# Nanobody mutations at the surface of a Bacteroidota anti-sigma factor antagonist

The target was an anti-sigma factor antagonist from Bacteroidota, possibly a single domain of the full protein. The binder was a 117-residue nanobody (VHH), numbered sequentially along its chain rather than by an antibody scheme.

Target sequence: MQIEQLPNGEKEHLRLSLRGELDALTAPKLYEEISRLVQERPGLQKITLHCRDLVYLSSAGAGILLMCMDNFAPKGITLELAEVQPEVYNILDLLGLTKLMSVSHA

Starting nanobody: QVQLVESGGGLVQSGDSLRLSCTASGRSISNLFFGWYRQAPGKRRELVADIINPDYPNYADSVKGRFTISRDNTKDTVYLQMNSLKPEDTAVYYCNAFSISEKKFYWGKGTQVTVSS

The site on the target comprised loop residues D23–L25 and Y56–S58, together with helical surfaces at A27–P28, from S59 to N71 and from N90 to L95. All structures were computed models, and all binding outcomes were predictions drawn from them, not measurements. Each trial was made from, and compared with, the best design so far.

## 1. N53T and K103Q

Binder N53, in CDR2, had no steady target contact. K103, in CDR3, lay against target M67, formed a salt bridge with D70 and hydrogen-bonded to N71. Predicted binding after N53T and K103Q was stronger, and both were carried forward.

Q103 kept the M67 and N71 contacts without the salt bridge, while T53 grazed target L94 and L95. Binder I51 gained a backbone hydrogen bond to target S59, and I52 reached target S58. The salt bridge appeared dispensable, although neither mutation could be credited alone.

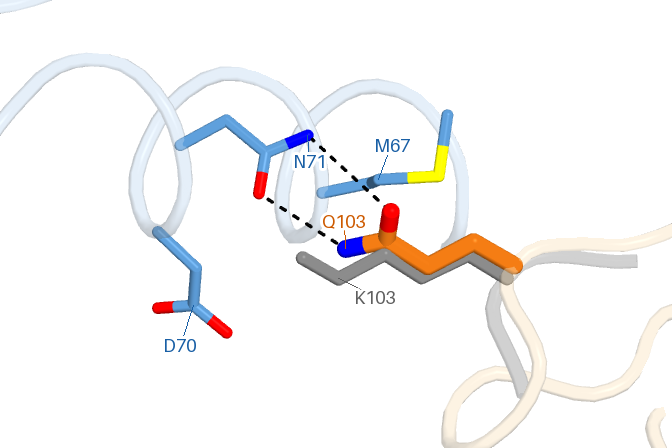
Binder K103Q, with the old side chain in gray, the new one in orange, and target M67, D70 and N71 in blue. Dashes in these pictures mark polar contacts in a single prediction; the text goes by what most predictions agree on, which may be fewer bonds.

## 2. F33H

Binder F33, in CDR1, rested against target S59. The predicted effect of F33H on binding was detrimental, and phenylalanine was retained.

H33 still touched S59, but binder Q103 lost its hydrogen bond to target N71. The smaller, more polar ring may have fitted this partly nonpolar surface less well.

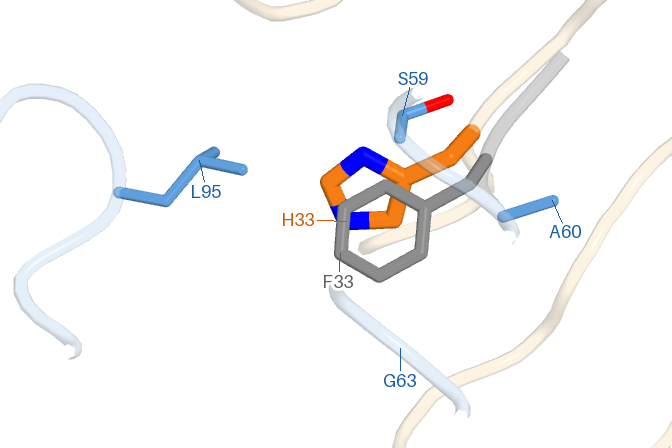
Binder F33H beside target S59, A60, G63 and L95.

## 3. N58W

Binder N58, in CDR2, both packed against and hydrogen-bonded to target Y56. Against the target, the N58W form was predicted to perform on a par with the best design so far, and it was not adopted.

W58 kept the packing but not the hydrogen bond. Its broad ring may have offset the loss of the polar interaction.

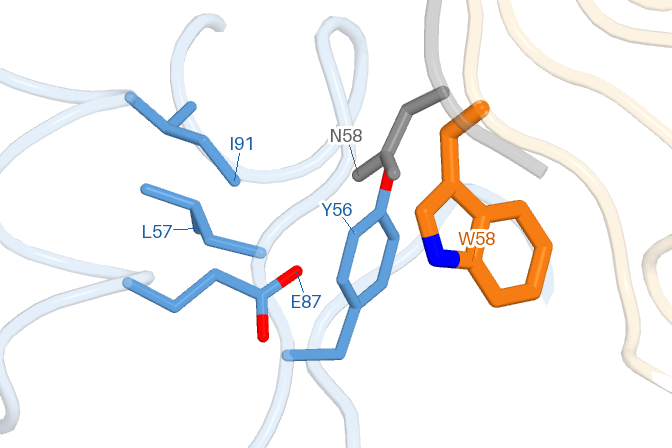
Binder N58W beside target Y56, L57, E87 and I91.

## 4. F33L and N96M

Binder F33 contacted target S59, and N96, in CDR3, contacted target A24. Under F33L and N96M, the predicted affinity fell sharply, and both were discarded.

The variant could not be placed reliably on the target, so no new contacts could be assigned. Losing the ring or inserting a longer side chain beside A24 could each have disturbed the fit.

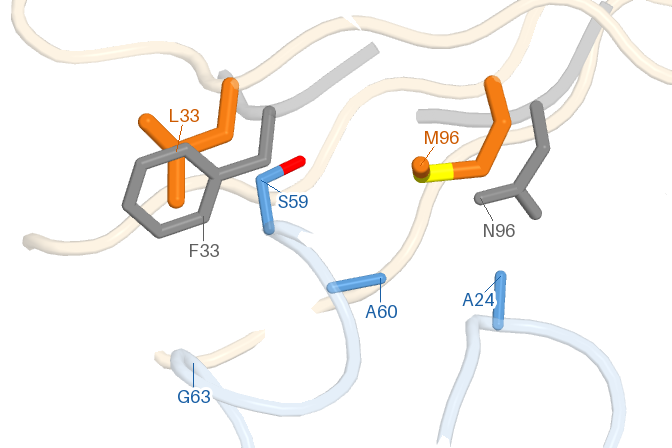
Binder N96M and F33L with target A24, S59, A60 and G63.

## 5. N58Q

Binder N58 still met target Y56 through packing and a hydrogen bond. Binding after N58Q was predicted to be stronger, and the mutation was kept.

Q58 preserved both interactions and added a hydrogen bond to the backbone of target L57. Binder Y56 came against target I91, although binder I51 lost its bond to target S59. The extra methylene probably let the amide reach the loop backbone, an interaction that neither asparagine nor tryptophan had made.

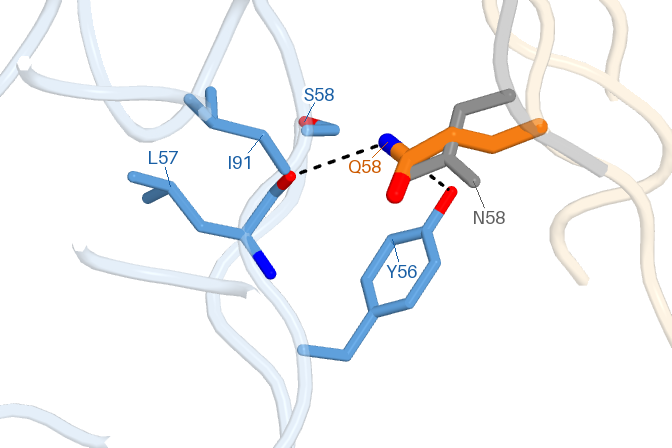
Binder N58Q beside target Y56, L57, S58 and I91.

## 6. D50R and F105S

Binder D50, in CDR2, lay against target S58 and S59 and hydrogen-bonded to both the side chain and the backbone of S59. F105, in CDR3, covered target A24, P28, A60 and I64. The computed effect of D50R and F105S on binding was severely detrimental, and neither was kept.

No dependable binding arrangement emerged. Arginine replaced a compact hydrogen-bond acceptor with a long donor, and serine removed a broad nonpolar surface. Either change might have been enough.

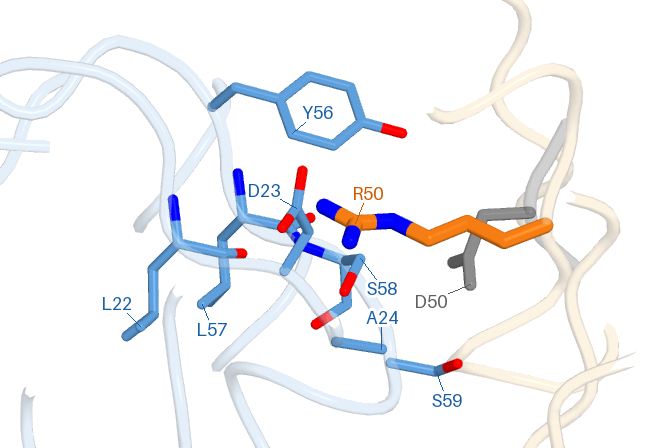
Binder D50R, with the variant superposed on the earlier design's pose, near target D23, A24, Y56, S58 and S59.

## 7. D50L and F98E

Binder D50 made its hydrogen bonds to target S59, while F98, in CDR3, sat against target A60 and G63. The D50L/F98E form was predicted to perform far worse than the best design so far and was set aside.

The nanobody adopted a different pose, in which L50 touched target A60 and E98 lay against target A24, hydrogen-bonding to its backbone and to target S58. Removing a carboxylate from a polar site while placing one at a nonpolar site plausibly destabilized the original arrangement.

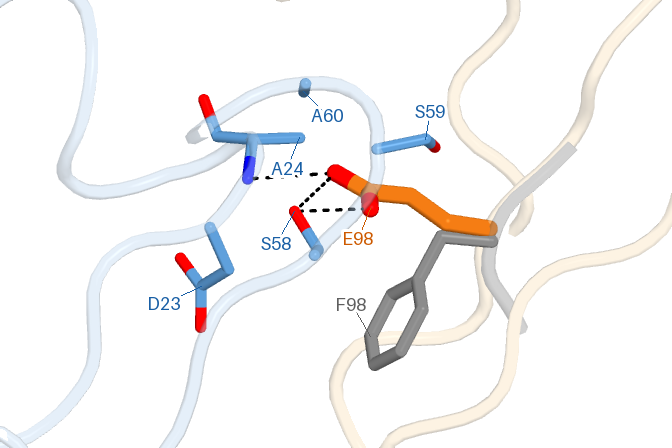
Binder F98E, with the earlier binder superposed on the new pose, near target D23, A24, S58, S59 and A60.

## 8. F34L

Binder F34, in CDR1, made only glancing contact with target S59. Under F34L, the modelled affinity moved upward, and the mutation was carried forward.

L34 remained equally marginal to the interface. However, binder F33 gained contact with target G63, binder I51 recovered its backbone bond to target S59, and binder Y56 hydrogen-bonded to target N90. The benefit was probably indirect, arising from a small adjustment of the neighboring loops.

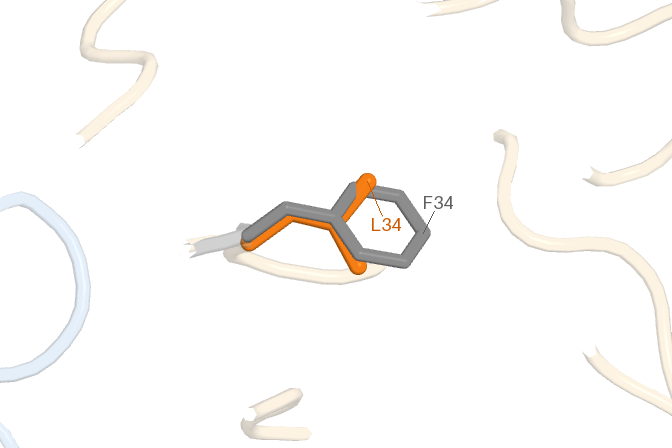
Binder F34L, with no target residue close enough to be drawn.

## 9. F98L

Binder F98 now lay across target G63, I64 and M67. Predicted binding after F98L was about the same, so phenylalanine stayed.

L98 contacted target A60, G63 and M67, and binder I100 reached G63. This helical surface seemed to accept either an aromatic or an aliphatic hydrophobic group.

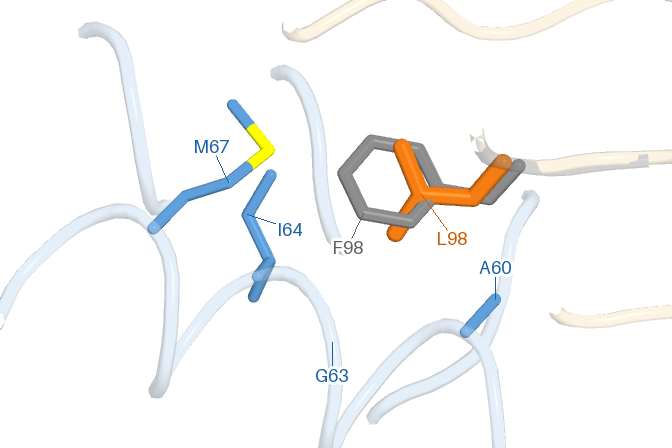
Binder F98L beside target A60, G63, I64 and M67.

## 10. T53S and Q103M

Binder T53 lightly touched target L94 and L95, and Q103 lay against target M67 while hydrogen-bonding to N71. The predicted effect of T53S and Q103M on binding was strongly detrimental, and both were dropped.

S53 grazed only L94, and M103 kept M67 but lost the N71 bond. Binder I100 gained contact with target G63, but the hydrogen bonds from binder I51, Y56 and Q58 to target S59, N90 and Y56, respectively, disappeared. This suggested a wider loosening that could not be assigned to either mutation.

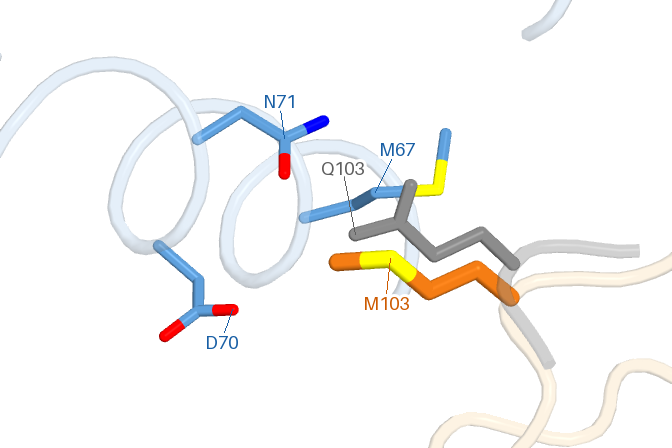
Binder Q103M beside target M67, D70 and N71.

## 11. D50G

Binder D50 fitted against target S58 and S59, accepting hydrogen bonds from the latter. The D50G form was predicted to perform far worse than the best design so far and was rejected.

The model gave no reliable placement for the variant. This single mutation isolated position 50, suggesting that the aspartate anchored the start of the target helix at S59. The earlier arginine and leucine variants were consistent with that reading.

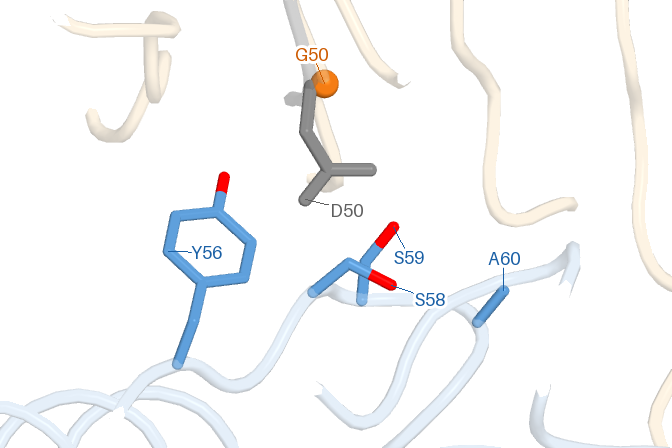
Binder D50G, with the variant superposed on the earlier design's pose, near target Y56, S58, S59 and A60.

## 12. F33S and I52Q

Binder F33 contacted target S59 and G63, while I52, in CDR2, bridged target S58, S59, I91, L94 and L95. Under F33S and I52Q, the computed affinity dropped steeply, and neither was retained.

S33 touched S59 and hydrogen-bonded to its backbone, while Q52 kept only S59 and L95. Binder I100 reached target G63, but the same bonds from binder I51, Y56 and Q58 were lost as in trial 10. The new polar interaction apparently could not replace the combined nonpolar packing.

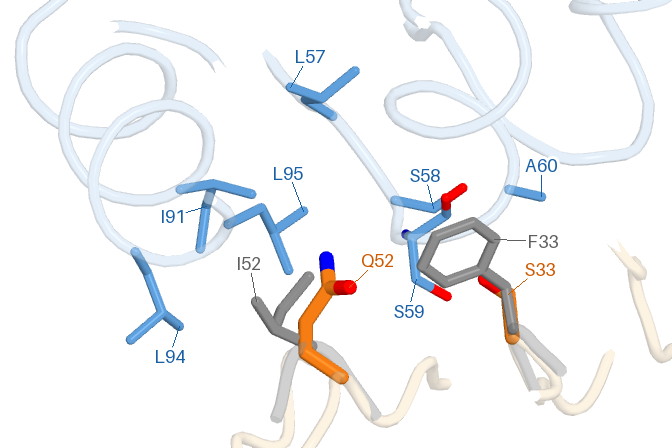
Binder I52Q and F33S with target S58, S59, I91, L94 and L95.

## 13. I100L

Binder I100, in CDR3, rested on target L66 and M67. Predicted binding after I100L was stronger, and leucine was carried forward.

L100 touched the same residues, so the contacts did not explain the gain. Branching farther from the backbone may have allowed a closer fit.

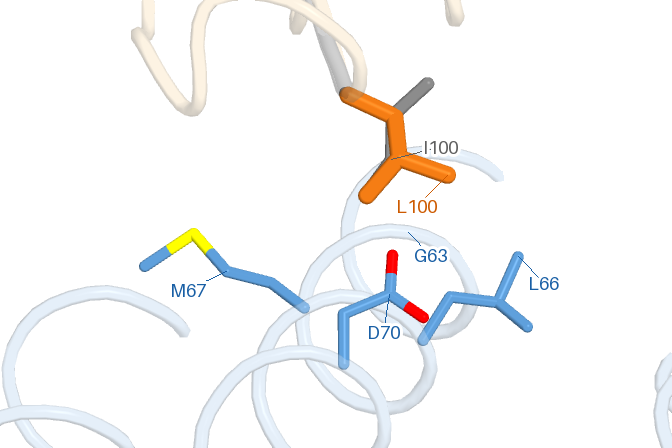
Binder I100L beside target G63, L66, M67 and D70.

## 14. N96L and F98S

Binder N96 only skimmed target A24 and A60, whereas F98 covered target A60, G63, I64 and M67. The modelled effect of N96L and F98S on binding was highly detrimental, and both were discarded.

L96 packed against A24, and S98 exchanged the ring's contacts for a hydrogen bond to target S59. Binder F33 lost target G63, and binder D50 and I51 lost their packing and backbone bond, respectively, with S59. Uncovering the hydrophobic helix face was a plausible cause, but N96L was not tested alone.

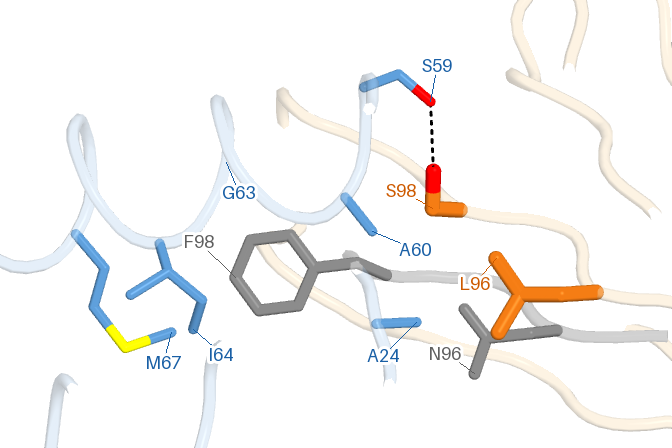
Binder F98S and N96L with target A24, S59, A60, G63, I64 and M67.

## 15. L100P

Binder L100 lay against target L66 and M67. The L100P form was predicted to perform worse than the best design so far and was not kept.

P100 had no persistent target contact. Proline probably lacked the reach for this patch and may also have constrained CDR3.

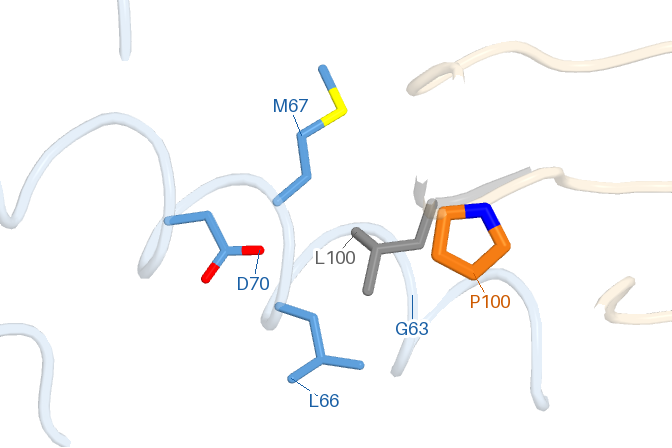
Binder L100P beside target G63, L66, M67 and D70.

## 16. L100W

The leucine at binder position 100 again provided the contact with target L66 and M67. Under L100W, the predicted affinity moved far downward, and leucine remained.

W100 kept those contacts and extended to target D70, so lost contacts did not account for the decline. The rigid indole may have been too bulky for a position suited to a medium-sized side chain.

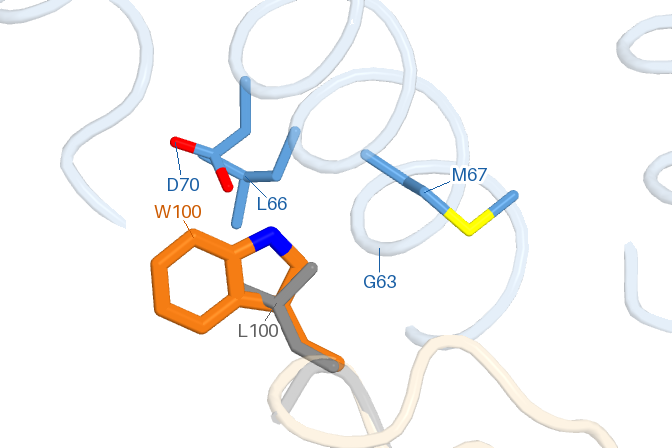
Binder L100W beside target G63, L66, M67 and D70.

## 17. F33W

Binder F33 sat against target S59 and G63. Binding after F33W was predicted to be weaker, and the mutation was not adopted.

W33 retained both contacts and added target L66, which left the decline unexplained by contacts alone. Together with F33H, the result suggested a close match to the size and nonpolar character of the phenyl ring.

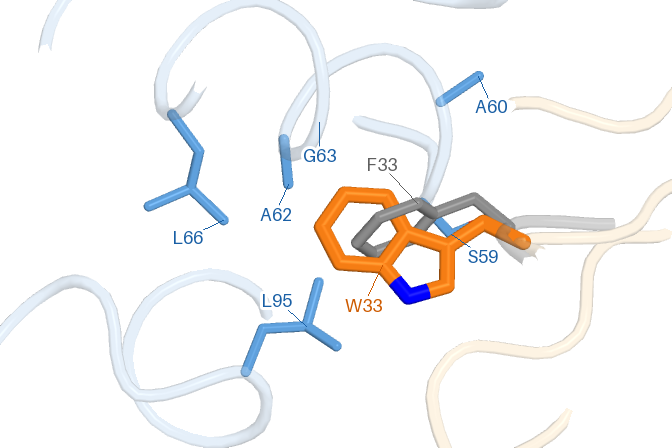
Binder F33W beside target S59, G63, L66 and L95.

## 18. P54D and E102D

Neither binder P54, in CDR2, nor E102, in CDR3, contacted the target consistently. The predicted effect of P54D and E102D on binding was favorable, and both were kept.

Neither aspartate made a steady contact, leaving no direct explanation. Altered loop conformation or surface charge was possible, but the contributions were not separated.

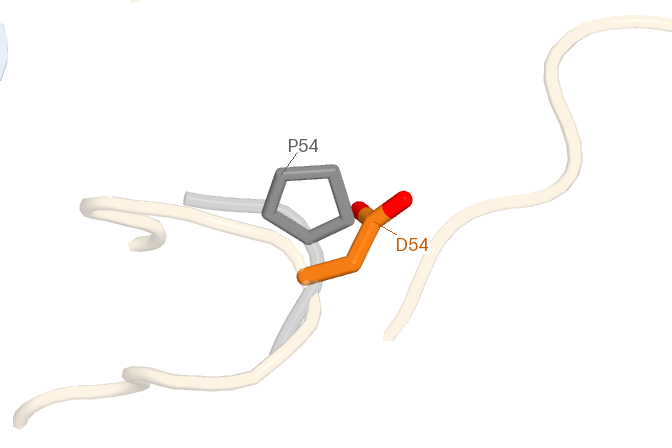
Binder P54D, with no target residue close enough to be drawn.

## The final design and the preferences of the site

The best design overall came from trial 18 and carried F34L, N53T, P54D, N58Q, I100L, E102D and K103Q. It was predicted to bind far better than the starting nanobody, with a confidently modelled interface.

Final nanobody: QVQLVESGGGLVQSGDSLRLSCTASGRSISNLFLGWYRQAPGKRRELVADIITDDYPQYADSVKGRFTISRDNTKDTVYLQMNSLKPEDTAVYYCNAFSLSDQKFYWGKGTQVTVSS

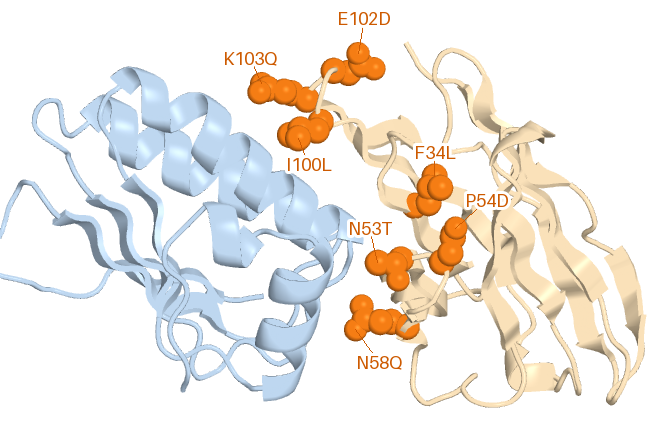
The final complex, with the target in pale blue, the binder in pale orange and side chains that differ from the start as orange spheres.

The predictions favored a few precisely placed polar groups on the binder: D50 at target S59, Q58 at target Y56 and the L57 backbone, and, less certainly, Q103 at target N71.

Around these, they favored nonpolar side chains of matched size: F33 over target S59 and G63, phenylalanine or leucine at 98 along the A60–M67 helix face, and L100 on target L66 and M67. Binder I52 covered target I91, L94 and L95, and F105 covered target A24, A27, P28 and I64, although each was changed only alongside another mutation. Binder Y56 met target N90, I91 and L94. The untested framework residues Y37, R45 and W107 enclosed the target's A24–L25 loop, while L47 lay against target Y56.

The predictions argued against removing D50, placing histidine or tryptophan at 33, or using proline or tryptophan at 100. Paired mutations that put polar residues at 52, 98 or 105 also fared poorly. Overall, they favored conservative changes in length and branching over added bulk.